A phenylalanine on a strand of glycine cleavage system H protein 1, from Pseudomonas aeruginosa, offers its ring to both helices of a 70-residue minibinder. The structures and outcomes that follow are a model's predictions, plausible but untested by experiment.

The target: MSKLRFTTDHEWLRQDDDGLLTVGITAYAQDALGDVVFVQLPELGEHAAGSEVAVLESVKAASNILMPLDGEVVAINDALPDAPELVNQDPLGEAWFFRFRPADAGAWEKLLDQAAYDRLLNANADA

The starting binder: SEEEIKRKKKILNKQGQVVFSEQWKYKKRLEANRKKGVGEEENEVLEELIAILSEELEELIEQLRVLYQQ

Predicted structure:
């Protein structure tokens, strides 16, 4: 199994075959968000890093998913709009959001590894 | 019934997807126009359409929230 990397916006990325990256939200993010009732996934095609590419609506809040790196969205998880509760039930597995081909394959190395993400979470919890 | 609630959730979700998709297209067109520095009159219409669709989406999401709390 490929190791995960993370963004400071609580997205996880998994390196898949053929240079694709799979994206979802972390267990921390789904817990903070609460019960998810609506998911809108990105349009296929090019997206710039930092652009808002997906929306989650919960019983208490809305959250935007940001494009983690420049790249091309090539697949979305069609199960999520029909079963938004999967985001809460299996955020690291069945509730993957989209897959994309990064414009720069080297950008993977700039993402947070698990230890760095854990430090981010500890810093946020103390704030 | 549970079956009726599931059907309502599915209908509302499909409606929300349509509203969101249409609003997204207007947002992208607005972004492209601003990047080129063109389309001032069109941009005002796009902003109004985006606002209308935001209200529609908010209403759909609220209905979903009620159903998910049952």
């Amino acid at each position: 199994m490929s190791k995960l990397r993370f963004t400071t916006d609580h997205e996880w990325l998994r390196q898949d075959d053929d240079g694709l990256l799979t994206v979802g939200i972390t267990a921390y993010a789904q817990d903070a968000l609460g019960d998810v009732v609506f998911v809108q996934l990105p349009e296929l095609g090019e997206h710039a890093a930092g652009s808002e590419v997906a929306v989650l609506e919960s019983v208490k809040a809305a959250s935007n998913i940001l494009m983690p790196l420049d790249g091309e969205v090539v697949a979305i998880n069609d199960a999520l709009p029909d079963a938004p509760e999967l985001v809460n039930q299996d955020p690291l597995g069945e509730a993957w959001f989209f897959r994309f081909r990064p414009a720069d394959a080297g950008a993977w190395e700039k993402l947070l590894d698990q230890a760095a993400y854990d430090r981010l979470l500890n810093a946020n919890a103390d704030a | 019934s549970e079956e009726e609630i599931k059907r309502k959730k599915k209908i509302l979700n499909k409606q929300g997807q349509v509203v969101f998709s249409e609003q997204w297209k207007y947002k992208k067109r607005l972004e492209a126009n601003r990047k080129k520095g063109v389309g001032e009159e069109e941009n005002e219409v796009l902003e109004e359409l985006i606002a209308i669709l935001s209200e529609e989406l908010e209403e759909l999401i609220e209905q979903l929230r009620v159903l998910y709390q049952q």

That phenylalanine is the target's F38, flanked by V37 and V39, with V55 and the acidic E57 on another strand and P81 in a helix. Every substitution is on the binder, and each variant is compared with the running best, initially the starting design.

## Q17Y, S21N, R65K

In helix 1, Q17 rests on target F38 and hydrogen-bonds to V39's backbone, while S21 grazes target E43. In helix 2, R65 forms a salt bridge with target E57, bonds to S58's backbone and touches V59. These substitutions are predicted to leave the binder binding much less tightly. No reliable pose emerges, so the cause is unclear.

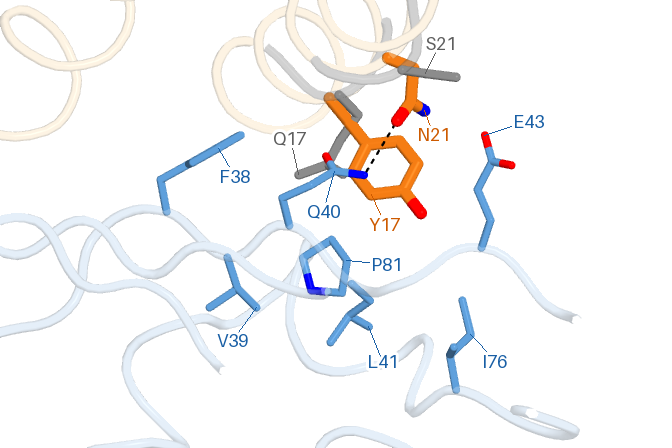
Binder Q17Y and S21N near target F38, V39 and E43, with old side chains gray, new ones orange and target residues blue. Each close-up shows one of several predicted models, with close polar atoms joined by dashes; the text counts only contacts that most of the models share.

## F20D, L57I, R65V

F20, in helix 1, lies against target Q40 and V55; L57, in helix 2, meets target F38; R65 pairs with target E57. Here's the predicted takeaway: binding deteriorates sharply. The model cannot place the binder confidently. Putting a charge where a ring covered nonpolar surface could be costly, though any of the three may contribute.

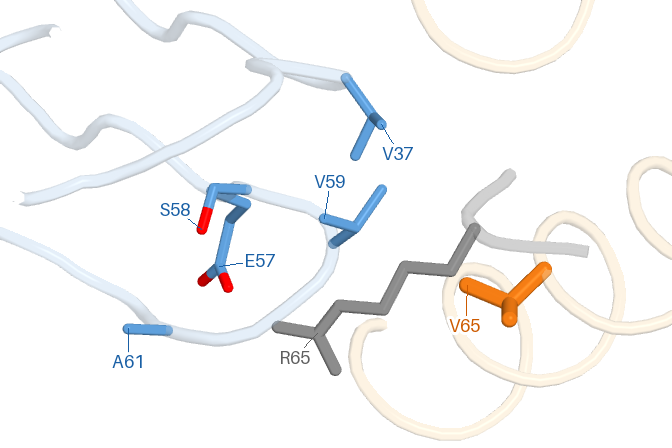
R65V, laid onto the earlier pose, beside target E57, S58 and V59.

## N13R, Q17Y, I61V

N13, in helix 1, hydrogen-bonds to the backbone of target P81. Q17 touches target F38, as does I61 in helix 2, which also reaches E57. Were the binder to take on these substitutions, the expected result would be a loss of binding. The pose is again uncertain. Arginine and tyrosine may be too bulky for these backbone-facing spots.

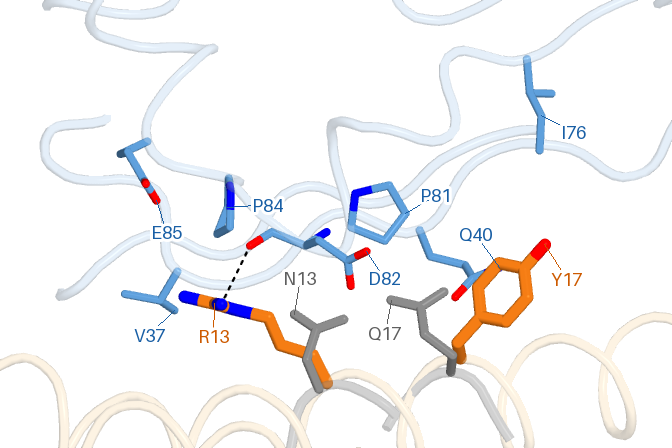
N13R and Q17Y near target V37, Q40, P81 and D82.

## Q17N, E48A, V66P

Q17 engages target F38 and V39, whereas E48 and V66, in helix 2, make no lasting contact. This combination is predicted to improve binding greatly, and it becomes the running best.

The binder shifts, and the shorter N17 hydrogen-bonds to the backbone of target P81. Binder F20 spreads onto target F38, V39 and E57. Meanwhile, binder I61 leaves F38, and R65 gives up its bonds to target E57 and S58. Better seating of the F20 ring may outweigh those losses. A48 and P66 stay off the target but could reshape their helix, so no single substitution earns the credit.

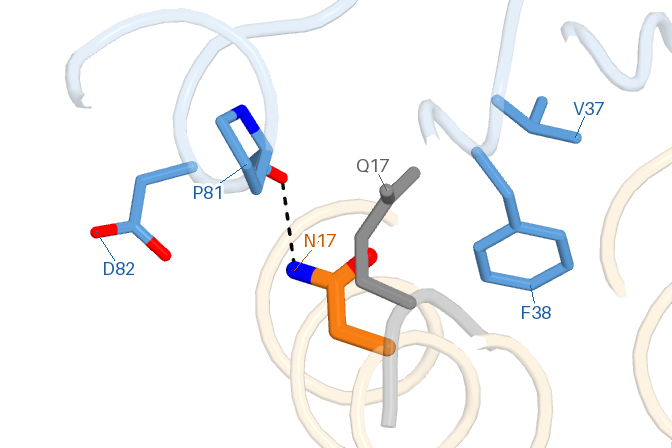
Q17N near target F38, P81 and D82, with the old binder laid onto the new pose.

## L12F

L12, in helix 1, only brushes target F38. As modelled, L12F leaves the binder holding on far less tightly. No dependable pose results, and such a faint original contact does not explain the drop.

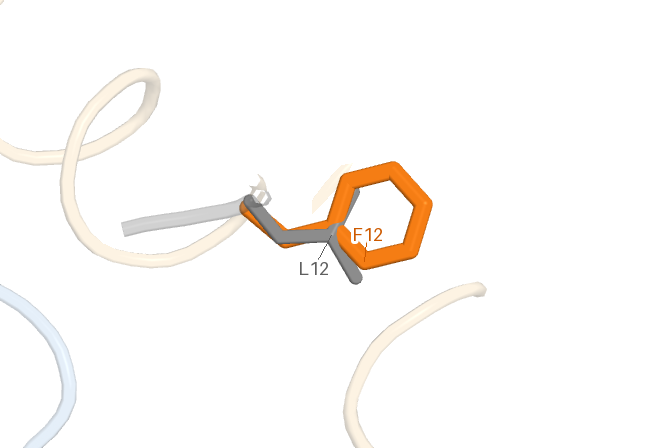
L12F laid onto the earlier pose, with no target residue near enough to draw.

## L12V, K28H, I61L

L12 skims target F38, K28 in helix 1 hydrogen-bonds to the backbone of target E52, and I61 sits against target E57 and V59. The modelled takeaway: binding deteriorates badly.

V12 still skims F38, H28 loses the hydrogen bond, and L61 trades V59 for F38. Binder R65 also stops resting on V59. Leucine's different branching may loosen helix 2 from that target loop, although its effect is not isolated.

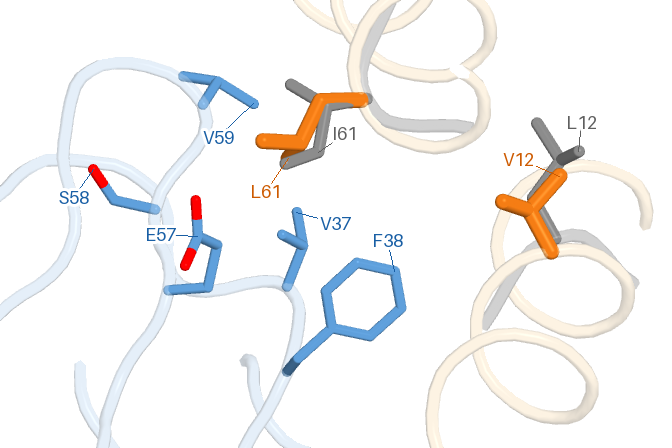
I61L and L12V with target F38, E57 and V59.

## L12D, F20L, L57N

L12 and L57 touch target F38, the former only faintly, and F20 covers the target's F38, V39, Q40, V55 and E57. With these substitutions, the expected result is a large loss of binding. No convincing pose appears. Two leucines turn polar and the ring disappears, plausibly depriving F38 of nonpolar cover.

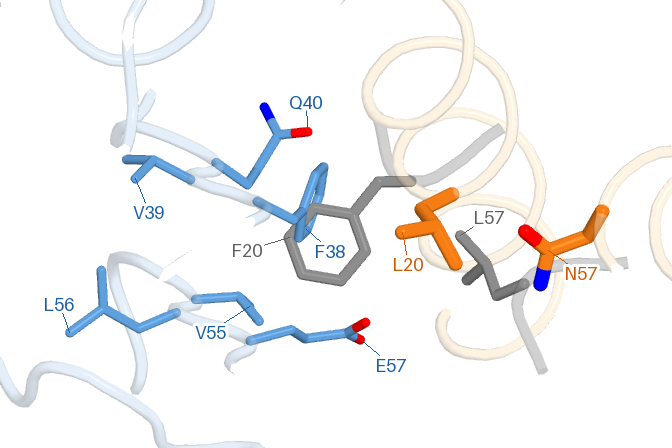
F20L and L57N around target F38, Q40 and V55.

## L12F, N17T, F20V

L12 lies at the fringe of target F38, N17 bonds to target P81, and F20 spans the target's strands. This set is predicted to impair binding.

T17 keeps the backbone bond, but V20 reaches only F38 and Q40, suggesting that valine is too small. Binder N13 loses its bond to P81, and I61 moves from target E57 to F38. F12 grazes F38 in a credible pose, so that ring alone does not always prevent docking.

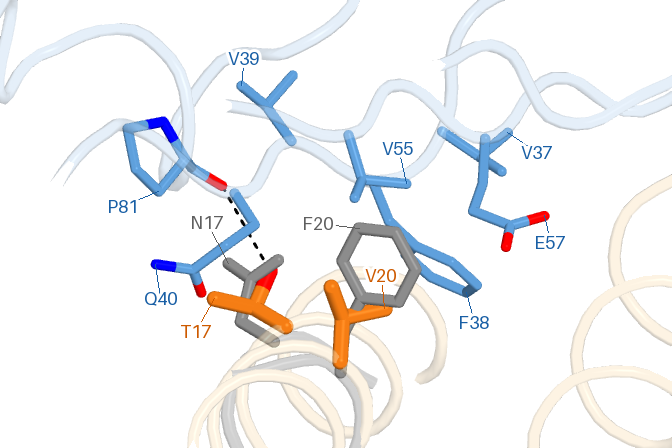
F20V and N17T near target F38, Q40 and P81.

## Q23R

Q23, in helix 1, has no persistent contact with the target. Q23R is expected to leave the binder binding more tightly, and it is carried forward.

R23 just reaches target E57, and binder K10 gains a hydrogen bond to the backbone of target D82. A long, positive side chain likely suits the nearby acid, even with so light a touch.

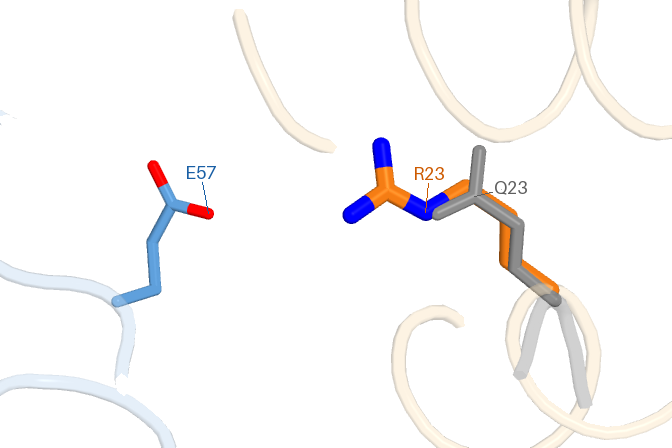
Q23R beside target E57.

## V18P, V19I, L53A

V18 and V19 in helix 1 and L53 in helix 2 all lack steady target contacts. Here's the computed takeaway: binding improves, and all three join the running best.

The new residues also stay off the target. However, binder R23 now forms a salt bridge with target E57, while binder N17 loses some packing against target P81. The benefit is presumably indirect, perhaps a small adjustment of the helices.

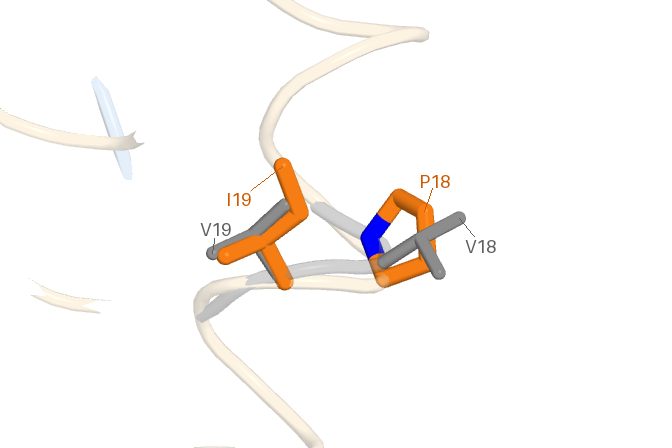
V18P and V19I, with no target residue within drawing range.

## G16A, F20Y, L57N

G16, in helix 1, lightly touches target F38, which F20 and L57 both press against. Were the binder to adopt these substitutions, the predicted result would be a steep loss of binding. The model finds no trustworthy pose. An added methyl, an added hydroxyl and a polar amide could each disturb the fit around F38.

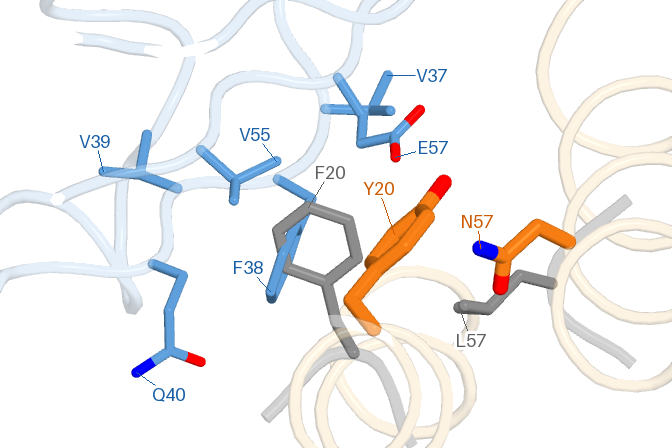
F20Y and L57N near target F38, V39 and V55.

## I19V

I19 makes no regular contact with the target. Returning it to valine makes no real difference to predicted binding, and I19 stays. V19 is equally uninvolved, which suggests that the earlier gain owed more to V18P, L53A or both.

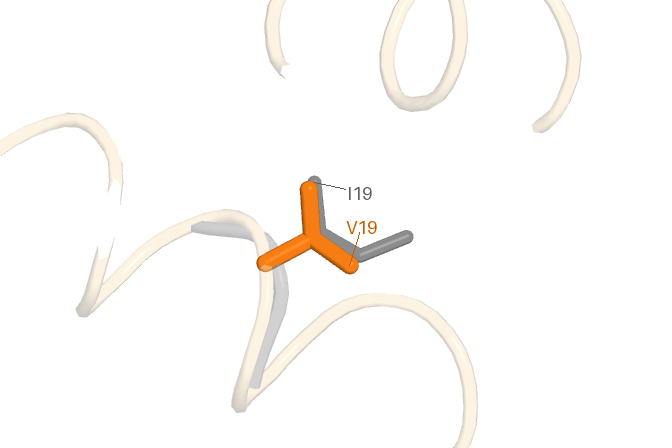
I19V, with no target residue close enough to show.

## R23Y, L64F, R65N

R23 pairs with target E57. In helix 2, L64 lies on target V37 and F38, and R65 touches target V59 and bonds to its backbone. This variant is predicted to bind much less tightly.

Y23 loses the salt bridge, F64 keeps leucine's partners, and the shorter N65 scarcely reaches V59. Losing the two arginine interactions seems the likeliest cause.

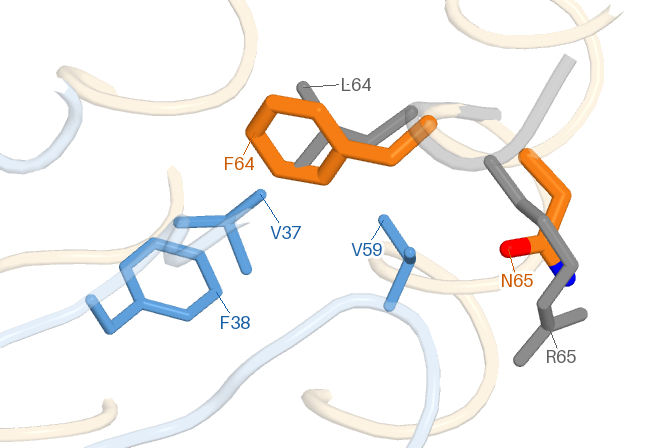
L64F and R65N with target V37, F38 and V59.

## Y68F

Y68, near the end of helix 2, rests on target D35, V37 and V59. The predicted takeaway: binding holds about steady, and Y68 is retained. F68 keeps the same partners, so the ring appears to do the work without the hydroxyl.

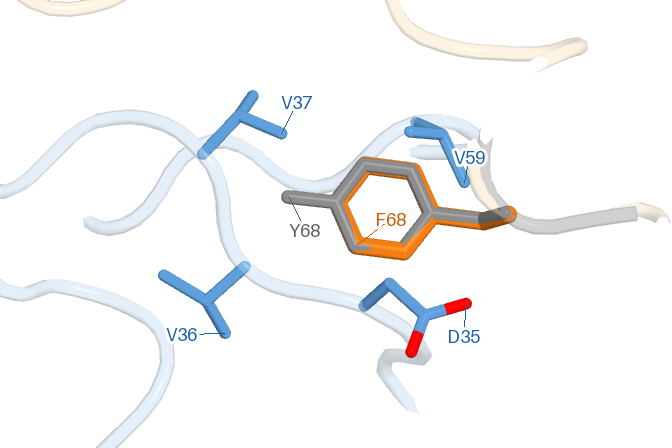
Y68F against target D35, V37 and V59.

## K28N

K28 hydrogen-bonds to the backbone of target E52. With K28N, the expected result is essentially no change in binding, so K28 remains. N28 loses the contact, implying that this bond adds little, perhaps because water can replace it.

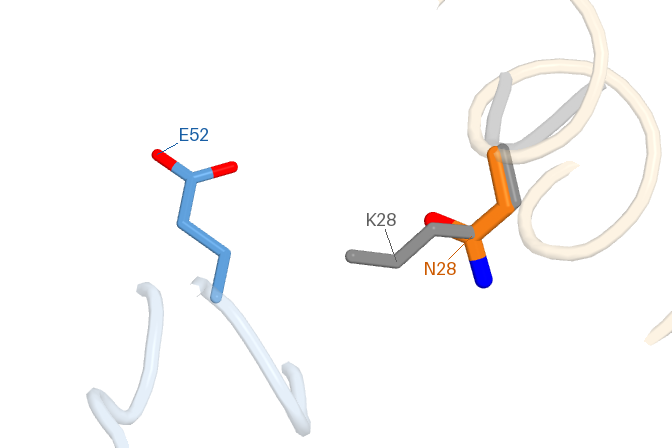
K28N near target E52.

## W24L

W24, in helix 1, stretches across target Q40, E52, V53, A54 and V55. W24L is expected to impair binding, and is not kept. Leucine retains only Q40 and V55, so the breadth of tryptophan's rings likely matters beyond simple hydrophobicity.

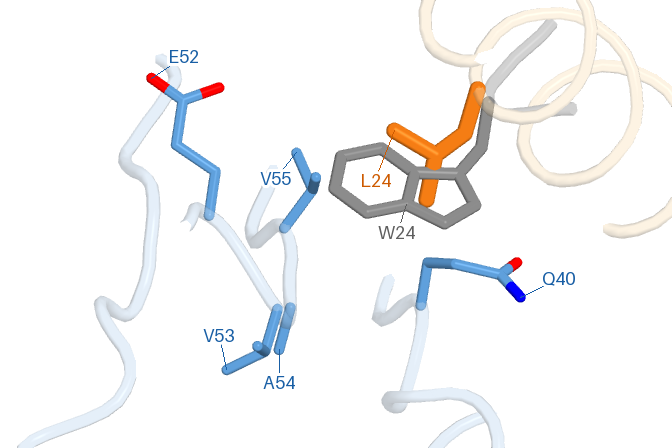
W24L beside target Q40, E52, V53, A54 and V55.

## F20Y, L60F, I61D

F20 covers the target's strands. In helix 2, L60 has no stable target contact, and I61 meets target E57 and V59. As modelled, these substitutions leave the binder binding far less tightly. No pose is reliable. Aspartate may repel E57, and tyrosine's hydroxyl may lack a partner, but the effects cannot be separated.

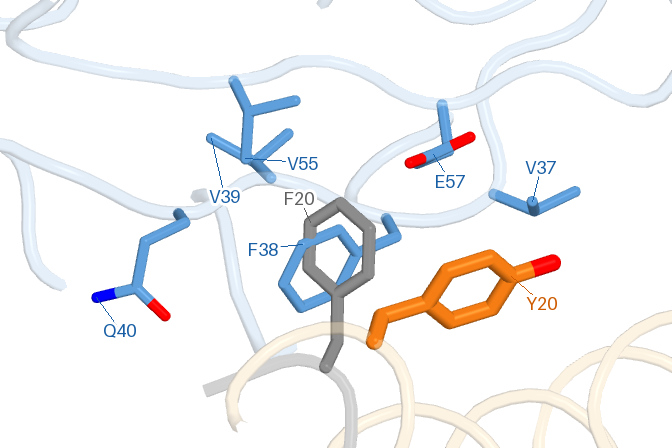
F20Y near target F38, Q40, V55 and E57.

## What this target wants

The best design carries Q17N, V18P, V19I, Q23R, E48A, L53A and V66P. It has a confidently modelled interface and is predicted to bind far better than the start.

Its sequence: SEEEIKRKKKILNKQGNPIFSERWKYKKRLEANRKKGVGEEENEVLEALIAIASEELEELIEQLRPLYQQ

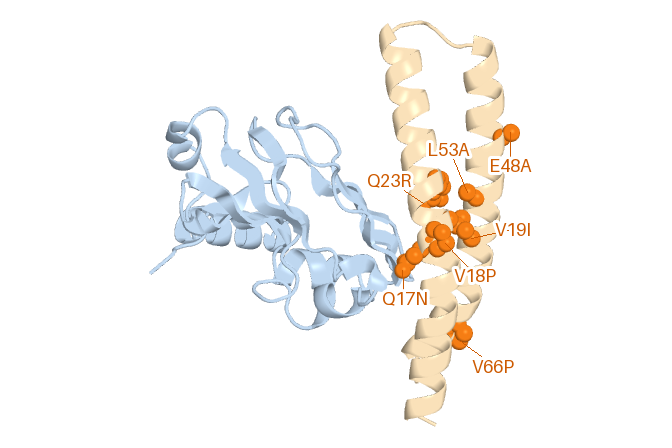
The final complex, with the target pale blue, the binder pale orange and side chains that differ from the start as orange spheres.

The predictions favor broad aromatic cover of the target's strands, with binder F20 over F38 through Q40, V55 and E57, and binder W24 over E52 through V55. Every variant replacing F20 fares worse, though none changes it alone. From helix 2, nonpolar L57, I61 and L64 and a ring at 68 cover the target's V37, F38 and V59.

Around this patch, the predictions favor short amides at binder positions 13 and 17 for the backbone of target P81, with N13 also bonding to V37's backbone and N17 to D82. Arginine suits position 23, opposite target E57, and position 65, beside the backbone of target V59.

The modelled results argue against shrinking the rings at 20 and 24, adding bulk at 13 or 17, putting polar groups at 20, 57 or 61, and replacing L12, although much of that evidence comes from combined substitutions. Valine at 19, asparagine at 28 and phenylalanine at 68 each appear to be tolerated.